The target is an XRE family transcriptional regulator from Burkholderiales.

Target sequence: MSRVSTPQVPKPEMPYPSLLGQVVKSERGHRGIDQASMAGFLGVSQSAYSRLESGDTTMNVWQLRLCATALGLSVSQLMAKVEVVARQIEGQGIEIVAERRTNPAAALIGLAILAAFLGS

Starting binder sequence: NFLLFLLSSNGNYYHYYYYKYFAQLAKAILELIAKEEKTEEEEEELEELAKQFYREWNQLNDKQRKKAAEMILKVLRQ

Here is the predicted structure of the unmutated complex.
């Protein structure tokens, strides 16, 4: 009978593609750029672009560069914004993870919190 | 004081207990996830609570979501 560990309440989770997508969405919204315009700039359908913003699909590095360009940013500037948010949410007790599948309920809570703070 | 929550006519008081209840829902979900072994009933409860969180979250407006998120983080840090 072992009682060595004191299990902690697991943290809300944030899949990194969802974090990236939410920051892109927030920066796009601040500039008044709609999803259709972003999708056109990336050469994808609006539904495909919407999935990139939600993190349901992971943008590749070329798409990342196109997103940065459409926002008037360098890739380094966009990623700096992403990493500032990453540090902030980690400081709030949210764990950044590679993808949603491991703990979908924990990711649901993490995404809800991030979206609420970043706005619509 | 969940009963006070249901009977309250004061918007500020009503919102506080609702957000605290909401945060307890999020905590219960995370605690079930943390259990190394769950009964079949506990697995079903986790799924049901996650669905409840999703539905109730989507009924909140942006201002309410910010307040709910703040309360969730406060409860989880305690």
């Amino acid at each position: 009978m072992s009682r060595v560990s004191t299990p902690q309440v697991p943290k809300p989770e944030m899949p990194y593609p969802s974090l990236l997508g939410q920051v892109v969405k927030s920066e796009r919204g601040h500039r008044g750029i709609d999803q259709a315009s972003m999708a056109g700039f990336l050469g994808v359908s609006q539904s495909a672009y919407s999935r990139l913003e939600s993190g349901d699909t992971t943008m590749n590095v070329w798409q990342l560069r196109l997103c940065a360009t459409a926002l008037g940013l360098s890739v380094s500037q966009l990623m700096a914004k992403v990493e500032v948010v990453a540090r902030q949410i980690e400081g709030q007790g949210i764990e950044i993870v590679a993808e949603r599948r491991t703990n979908p309920a924990a990711a649901l809570i993490g995404l809800a919190i991030l979206a609420a703070f970043l706005g619509s | 004081n969940f009963l006070l929550f249901l009977l309250s006519s004061n918007g500020n008081y009503y919102h506080y207990y609702y957000y605290k209840y909401f945060a307890q829902l999020a905590k219960a979900i995370l605690e079930l996830i943390a259990k190394e072994e769950k009964t079949e009933e506990e697995e079903e409860e986790l799924e049901e609570l996650a669905k409840q969180f999703y539905r109730e979250w989507n009924q909140l407006n942006d201002k309410q979501r910010k307040k709910a998120a703040e309360m969730i983080l406060k409860v989880l840090r305690q």

All structures and binding effects here are computed predictions, not experimental findings.

Step 1. Does the binder mutation A69→L tend to improve or spoil binding?

Prediction: It tends to spoil it, so the starting design remains the running best. A69, in the binder's fourth helix, nestles against target I113 and F117. With leucine there, no reliable binding arrangement emerges, which suggests too little room for a larger side chain.

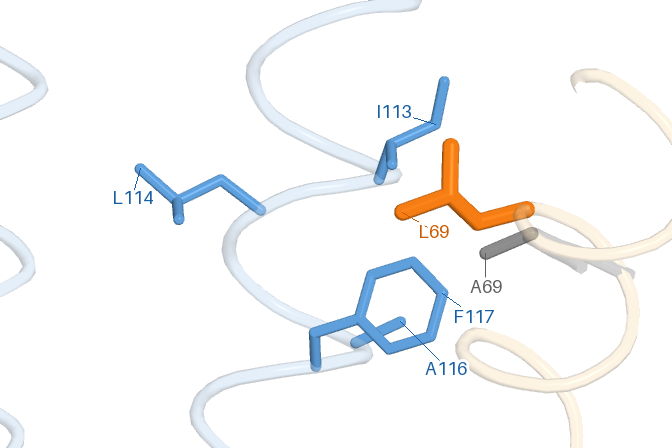
A69→L laid onto the earlier pose, with the old side chain gray, the new one orange, and target I113, L114, A116 and F117 blue. The close-ups each come from a single predicted structure, whose polar contacts are dashed; some don't hold up in repeat predictions, and the text doesn't count them.

Step 2. Are L30→F, E31→Q, Y54→G and R77→L together a help, a hindrance or neither?

Prediction: A hindrance, and all are dropped. Binder L30 originally sits among target P10, K11, P12, A106 and I109, and E31 grazes P10. Binder Y54 rests on target L108, and R77 hydrogen-bonds to target Q92. The variant cannot be placed with confidence; crowding or lost contacts could be responsible.

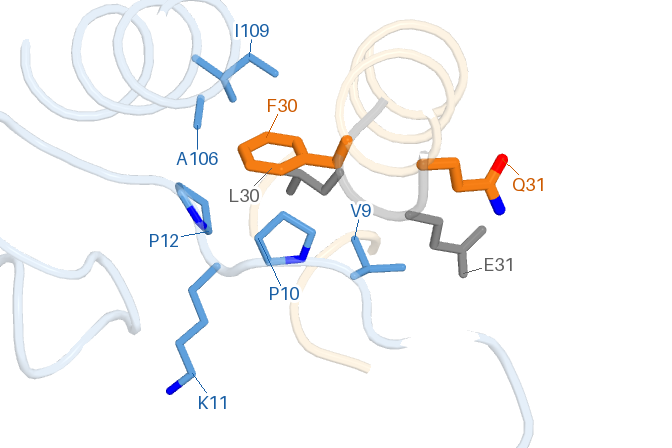
L30→F and E31→Q near target V9, P10, P12, A106 and I109.

Step 3. Could E31→L boost affinity for the target?

Prediction: Yes, it likely does, and it joins the running best. In the binder's second helix, a glutamate that only brushes target P10 becomes a leucine lying against target V9. Binder K27 also gains contact with V9. A nonpolar side chain plausibly suits this valine- and proline-bearing loop better than a charged one.

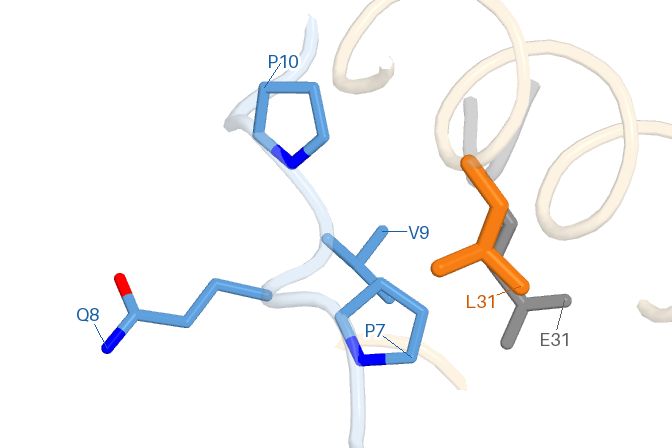
E31→L beside target P7, Q8, V9 and P10.

Step 4. Do L30→G, A50→L, I72→S and L73→G tend to improve or spoil binding?

Prediction: They seem to do neither, and the running best stands. The binder does, however, sit differently. The glycines give up L30's contacts around target P12 and I109 and L73's with target Q92, I113 and F117. Binder L50 now meets target V9, and S72 meets target L108. The level outcome thus belongs to another arrangement and does not show that the original one can spare those leucines.

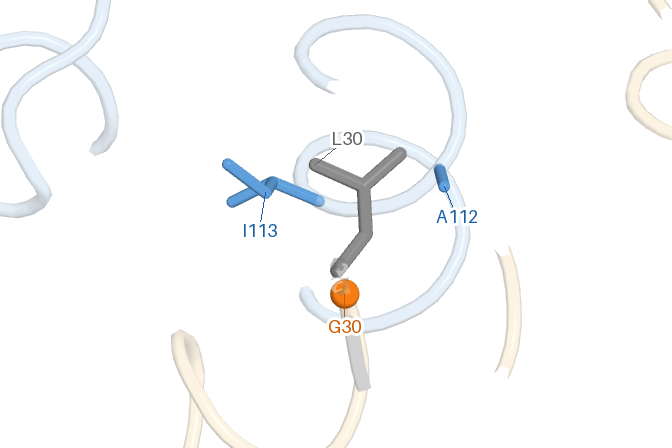
L30→G near target A112 and I113, with the old binder laid onto the new pose.

Step 5. What is the verdict on L31→K: a help, a hindrance or neither?

Prediction: A hindrance, so L31 stays. Lysine still lies against target V9, so the contacts alone do not explain the loss. Since leucine outperforms both glutamate and lysine, this spot probably prefers a nonpolar group to either charge.

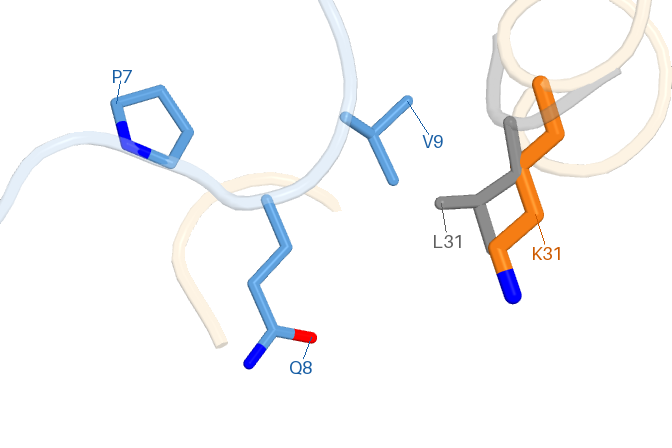
L31→K beside target P7, Q8 and V9.

Step 6. Could F53→L, K66→Y, A69→S and I72→L strengthen binding?

Prediction: No, they likely weaken it greatly, and none is kept. In the running best, F53 covers target L108, I109 and A112, while binder K66 and A69 meet target F117, and I72 skims target I109 and I113. The variant finds no dependable placement. Losing an aromatic ring and adding a hydroxyl beside this hydrophobic helix could both hurt, but their effects cannot be separated.

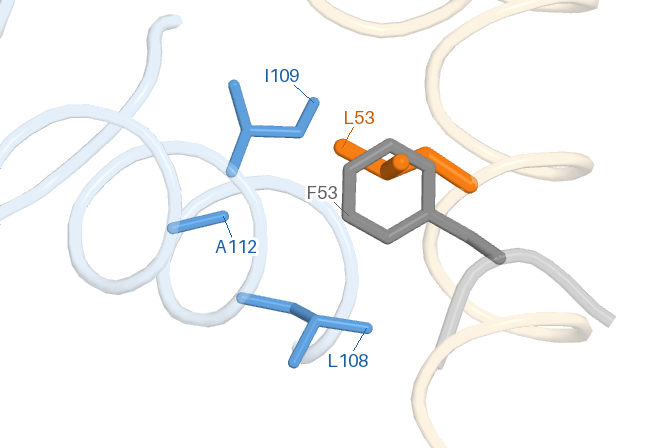
F53→L with target L108, I109 and A112.

Step 7. Does L30→K tend to improve or spoil binding?

Prediction: It tends to spoil it badly, so L30 stays. This binder leucine bridges the target's loop, at V9, P10 and P12, and its helix, at A106 and I109. With lysine, no convincing complex forms, probably because burying a charge among these nonpolar groups is costly.

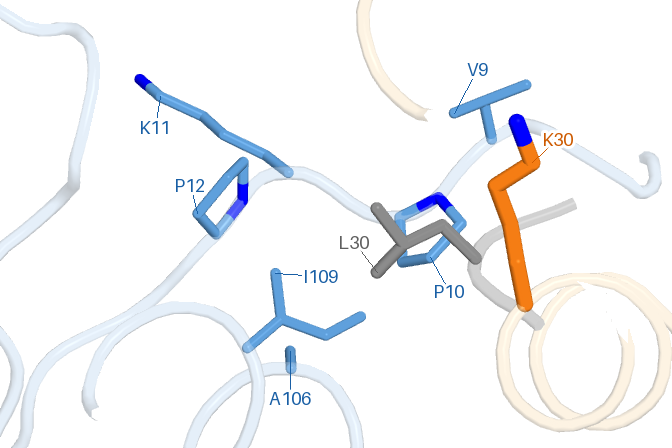
L30→K among target V9, P10, K11, P12, A106 and I109.

Step 8. Is I33→S a help, a hindrance or neither for binding?

Prediction: A large help, and it is carried forward. I33, in the binder's second helix, presses against target N103, A105 and A106, whereas serine hydrogen-bonds to N103. A small hydroxyl side chain appears to suit that polar amide better than a bulky hydrocarbon. Elsewhere, binder I29 gains target A105, L31 gains target P10 and L76 gains target V9, while Y54 eases off target L108.

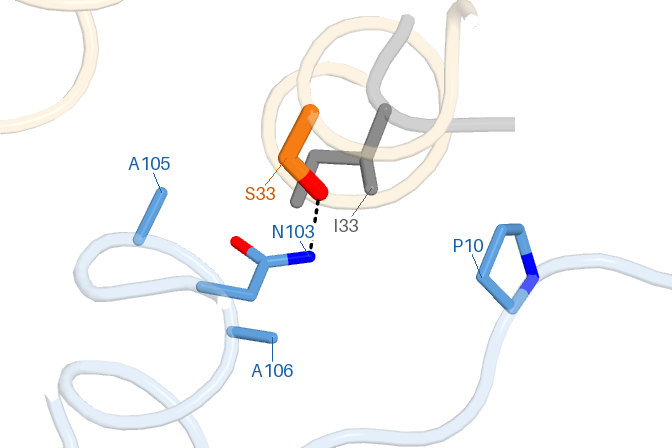
I33→S with target P10, N103, A105 and A106.

Step 9. Could Y14→N boost affinity?

Prediction: No, binding likely stays level, and Y14 is retained. Neither side chain at this second-helix position of the binder keeps in touch with the target, which may be why the swap matters little.

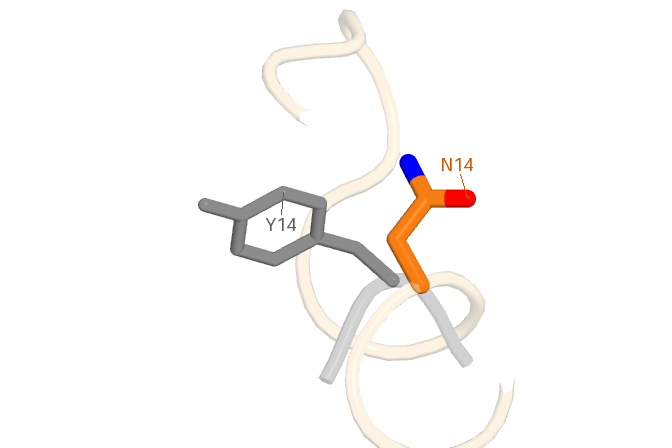
Y14→N, with no target residue close enough to draw.

Step 10. Do L30→S, A34→I, E70→F and L76→I tend to improve or spoil binding?

Prediction: They tend to spoil it severely and are discarded. Beforehand, binder L30 spans the target's loop and helix, A34 touches target P10, E70 lies on target F117, and L76 meets target V9 and P12. Afterward the binder's position is uncertain. Serine may leave L30's hydrophobic site underfilled, though the other mutations could also contribute.

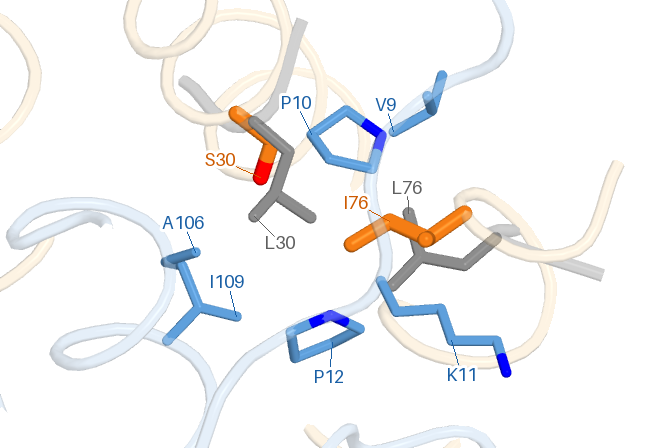
L30→S and L76→I near target V9, P10, P12, A106 and I109.

Step 11. What is the verdict on F5→P, H15→M, K35→I and W57→L: a help, a hindrance or neither?

Prediction: A help, and all enter the running best. In a binder loop, K35 has no lasting partner, but I35 leans on target R3, perhaps helped by removing a positive charge near the arginine. In the third helix, L57 keeps tryptophan's contact with target A112 but not A116. Binder positions 5 and 15 stay off the interface, and L31 loses target P10. No single mutation can take the credit.

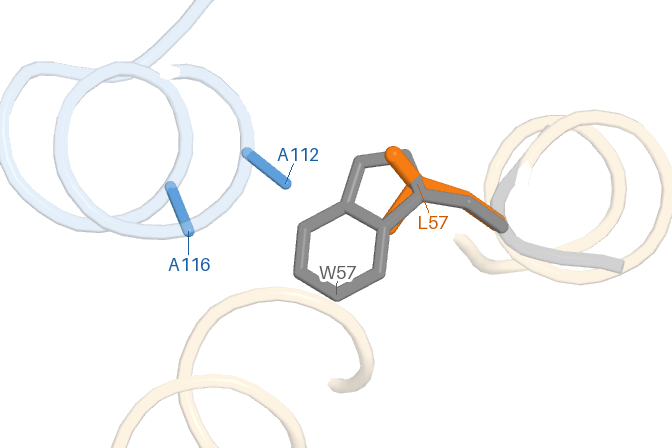
W57→L beside target A112 and A116.

Step 12. Could K27→G, L30→Y, E70→R and L76→R tighten binding?

Prediction: No, they likely reduce it sharply, and the running best stands. Binder K27, L30 and L76 all meet target V9, and E70 meets target F117, but the variant has no trustworthy fit. Removing one side chain, enlarging another and adding a charge around the same nonpolar loop plausibly disrupts its packing.

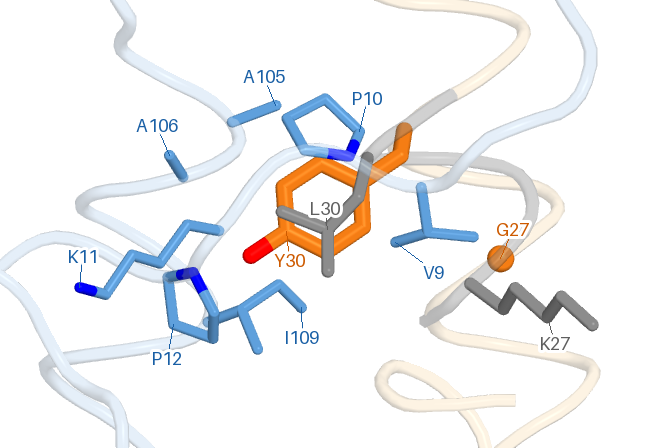
L30→Y and K27→G near target V9, P10, P12, A106 and I109.

Step 13. Does L3→Y tend to improve or spoil binding?

Prediction: It seems to do neither, so L3 stays. Neither residue at this spot in the binder's first helix engages the target steadily, so the added ring apparently has nothing to grip.

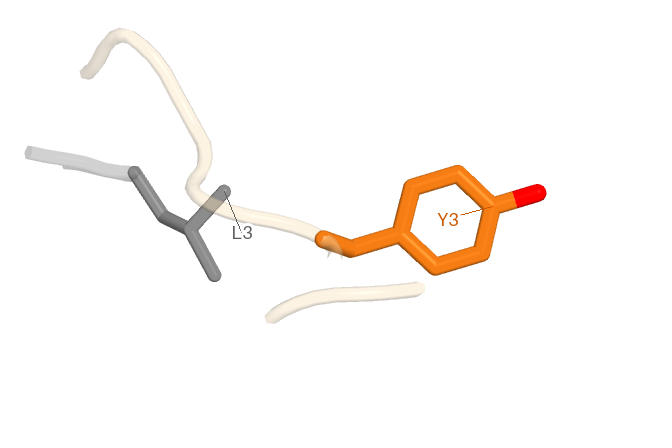
L3→Y, with the old binder laid onto the new pose and no target residue nearby.

Step 14. Is L46→Y a help, a hindrance or neither?

Prediction: A hindrance, and it is dropped. Both side chains reach target A105 from the binder's third helix, so the contacts leave the loss unexplained. Tyrosine may be too bulky or polar for the space beside that alanine.

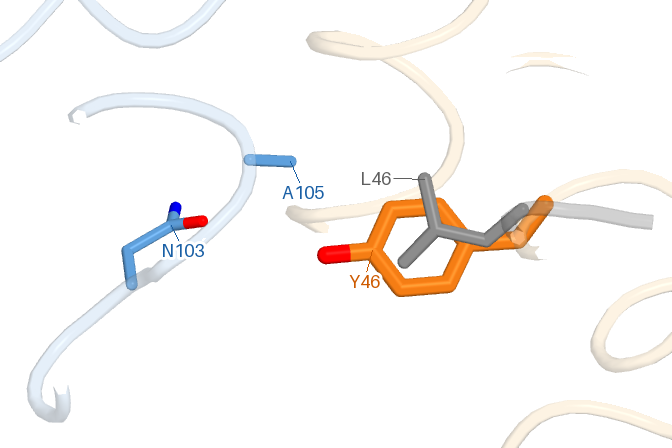
L46→Y beside target N103 and A105.

Step 15. Could S9→K, L31→E, S33→I and I35→K boost affinity?

Prediction: No, they likely lower it greatly, and none is kept. Binder positions 31, 33 and 35 revert to their starting residues, losing respectively the contact with target V9, the hydrogen bond to target N103 and the contact with target R3. Position 9 stays clear of the target. The binder shifts, with I33 against target P10, N103, A105 and A106. New contacts with target L108, I113 and A116 apparently do not compensate.

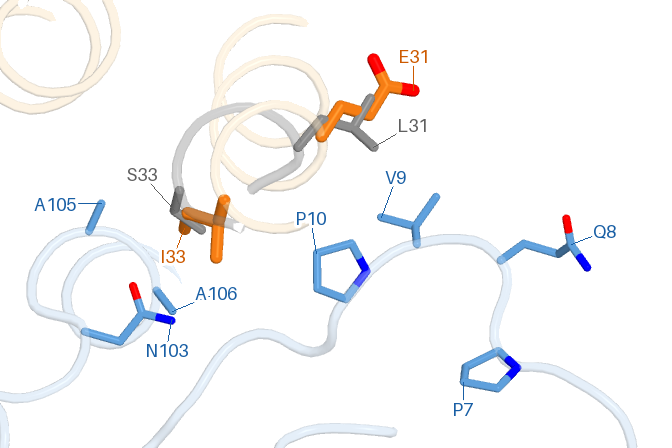
S33→I and L31→E near target V9, P10, N103, A105 and A106.

Step 16. Does P5→N tend to improve or spoil binding?

Prediction: It seems to do neither, and P5 remains. Neither residue makes a lasting target contact from the binder's first helix, suggesting that the gain in step 11 does not depend on proline itself.

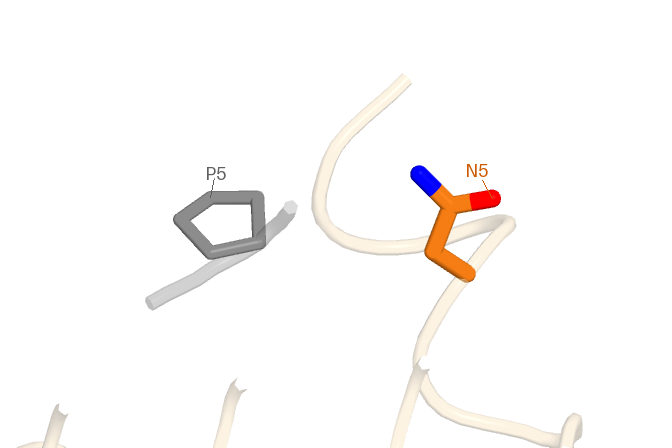
P5→N, with the old binder laid onto the new pose and no target residue in range.

Step 17. Are A23→G, E36→P, K38→R and Y54→K a help, a hindrance or neither?

Prediction: Neither, really, so they are left out. Binder position 23 stays off the interface, and loop positions 36 and 38 lose their glancing contact with target R3. Binder K54 settles on target L108, which tyrosine only skims, while L30, D62 and I72 gain target P10, S120 and I113, respectively. Added contacts need not mean stronger predicted binding.

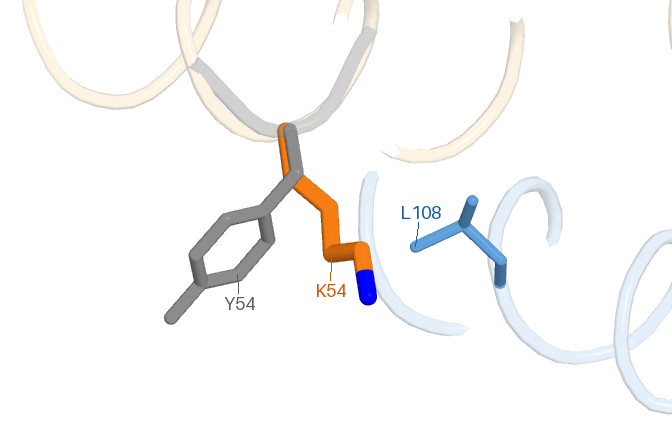
Y54→K beside target L108.

Step 18. Could F2→Y strengthen binding?

Prediction: No, it likely stays level, and F2 is retained. Neither ring holds onto the target from the binder's first helix. Binder K66 loses contact with target F117, at no evident cost.

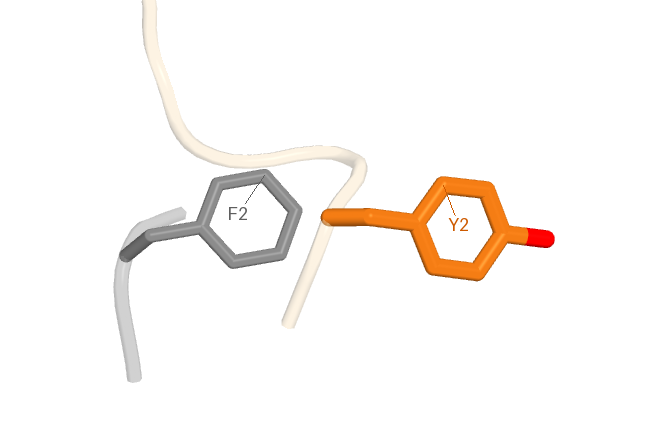
F2→Y, with the old binder laid onto the new pose and no target residue close by.

The overall best design comes from step 11 and is predicted to bind far better than the start. It carries F5→P, H15→M, E31→L, I33→S, K35→I and W57→L.

Final binder sequence: NFLLPLLSSNGNYYMYYYYKYFAQLAKAILLLSAIEEKTEEEEEELEELAKQFYRELNQLNDKQRKKAAEMILKVLRQ

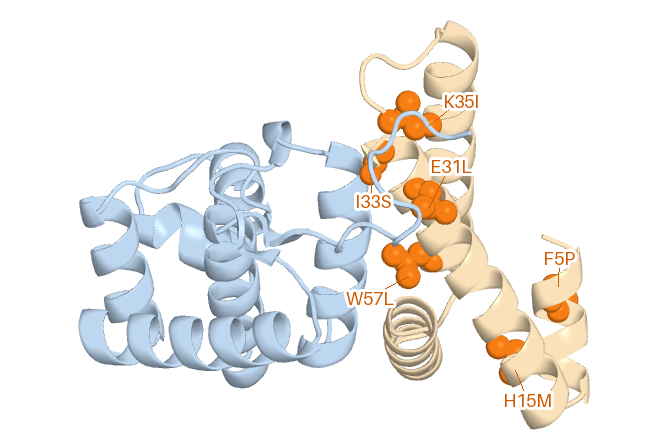
The whole final complex, with the target pale blue, the binder pale orange and side chains that differ from the start as orange spheres.

The predictions favor a largely nonpolar binder face spanning the target's V9–P12 loop and A105–F117 helix. Leucine at binder position 30 bridges the two, with L31 and L76 beside the loop. Along the target helix, the favored design keeps leucine at 46 and a small alanine at 69, together with F53, L57 and L73, whose individual roles are untested.

Near the target's polar residues, the clearest preference is serine at binder position 33, hydrogen-bonding to target N103. Target R3 is met by binder I35, a backbone hydrogen bond from E37 and a salt bridge from E42, although none of these is tested alone.

The predictions argue against charge at binder positions 30 and 31, a bulky hydrophobic residue at 33, and larger side chains at 46 and 69. They offer little reward for single mutations away from the interface, at positions 2, 3, 5 and 14.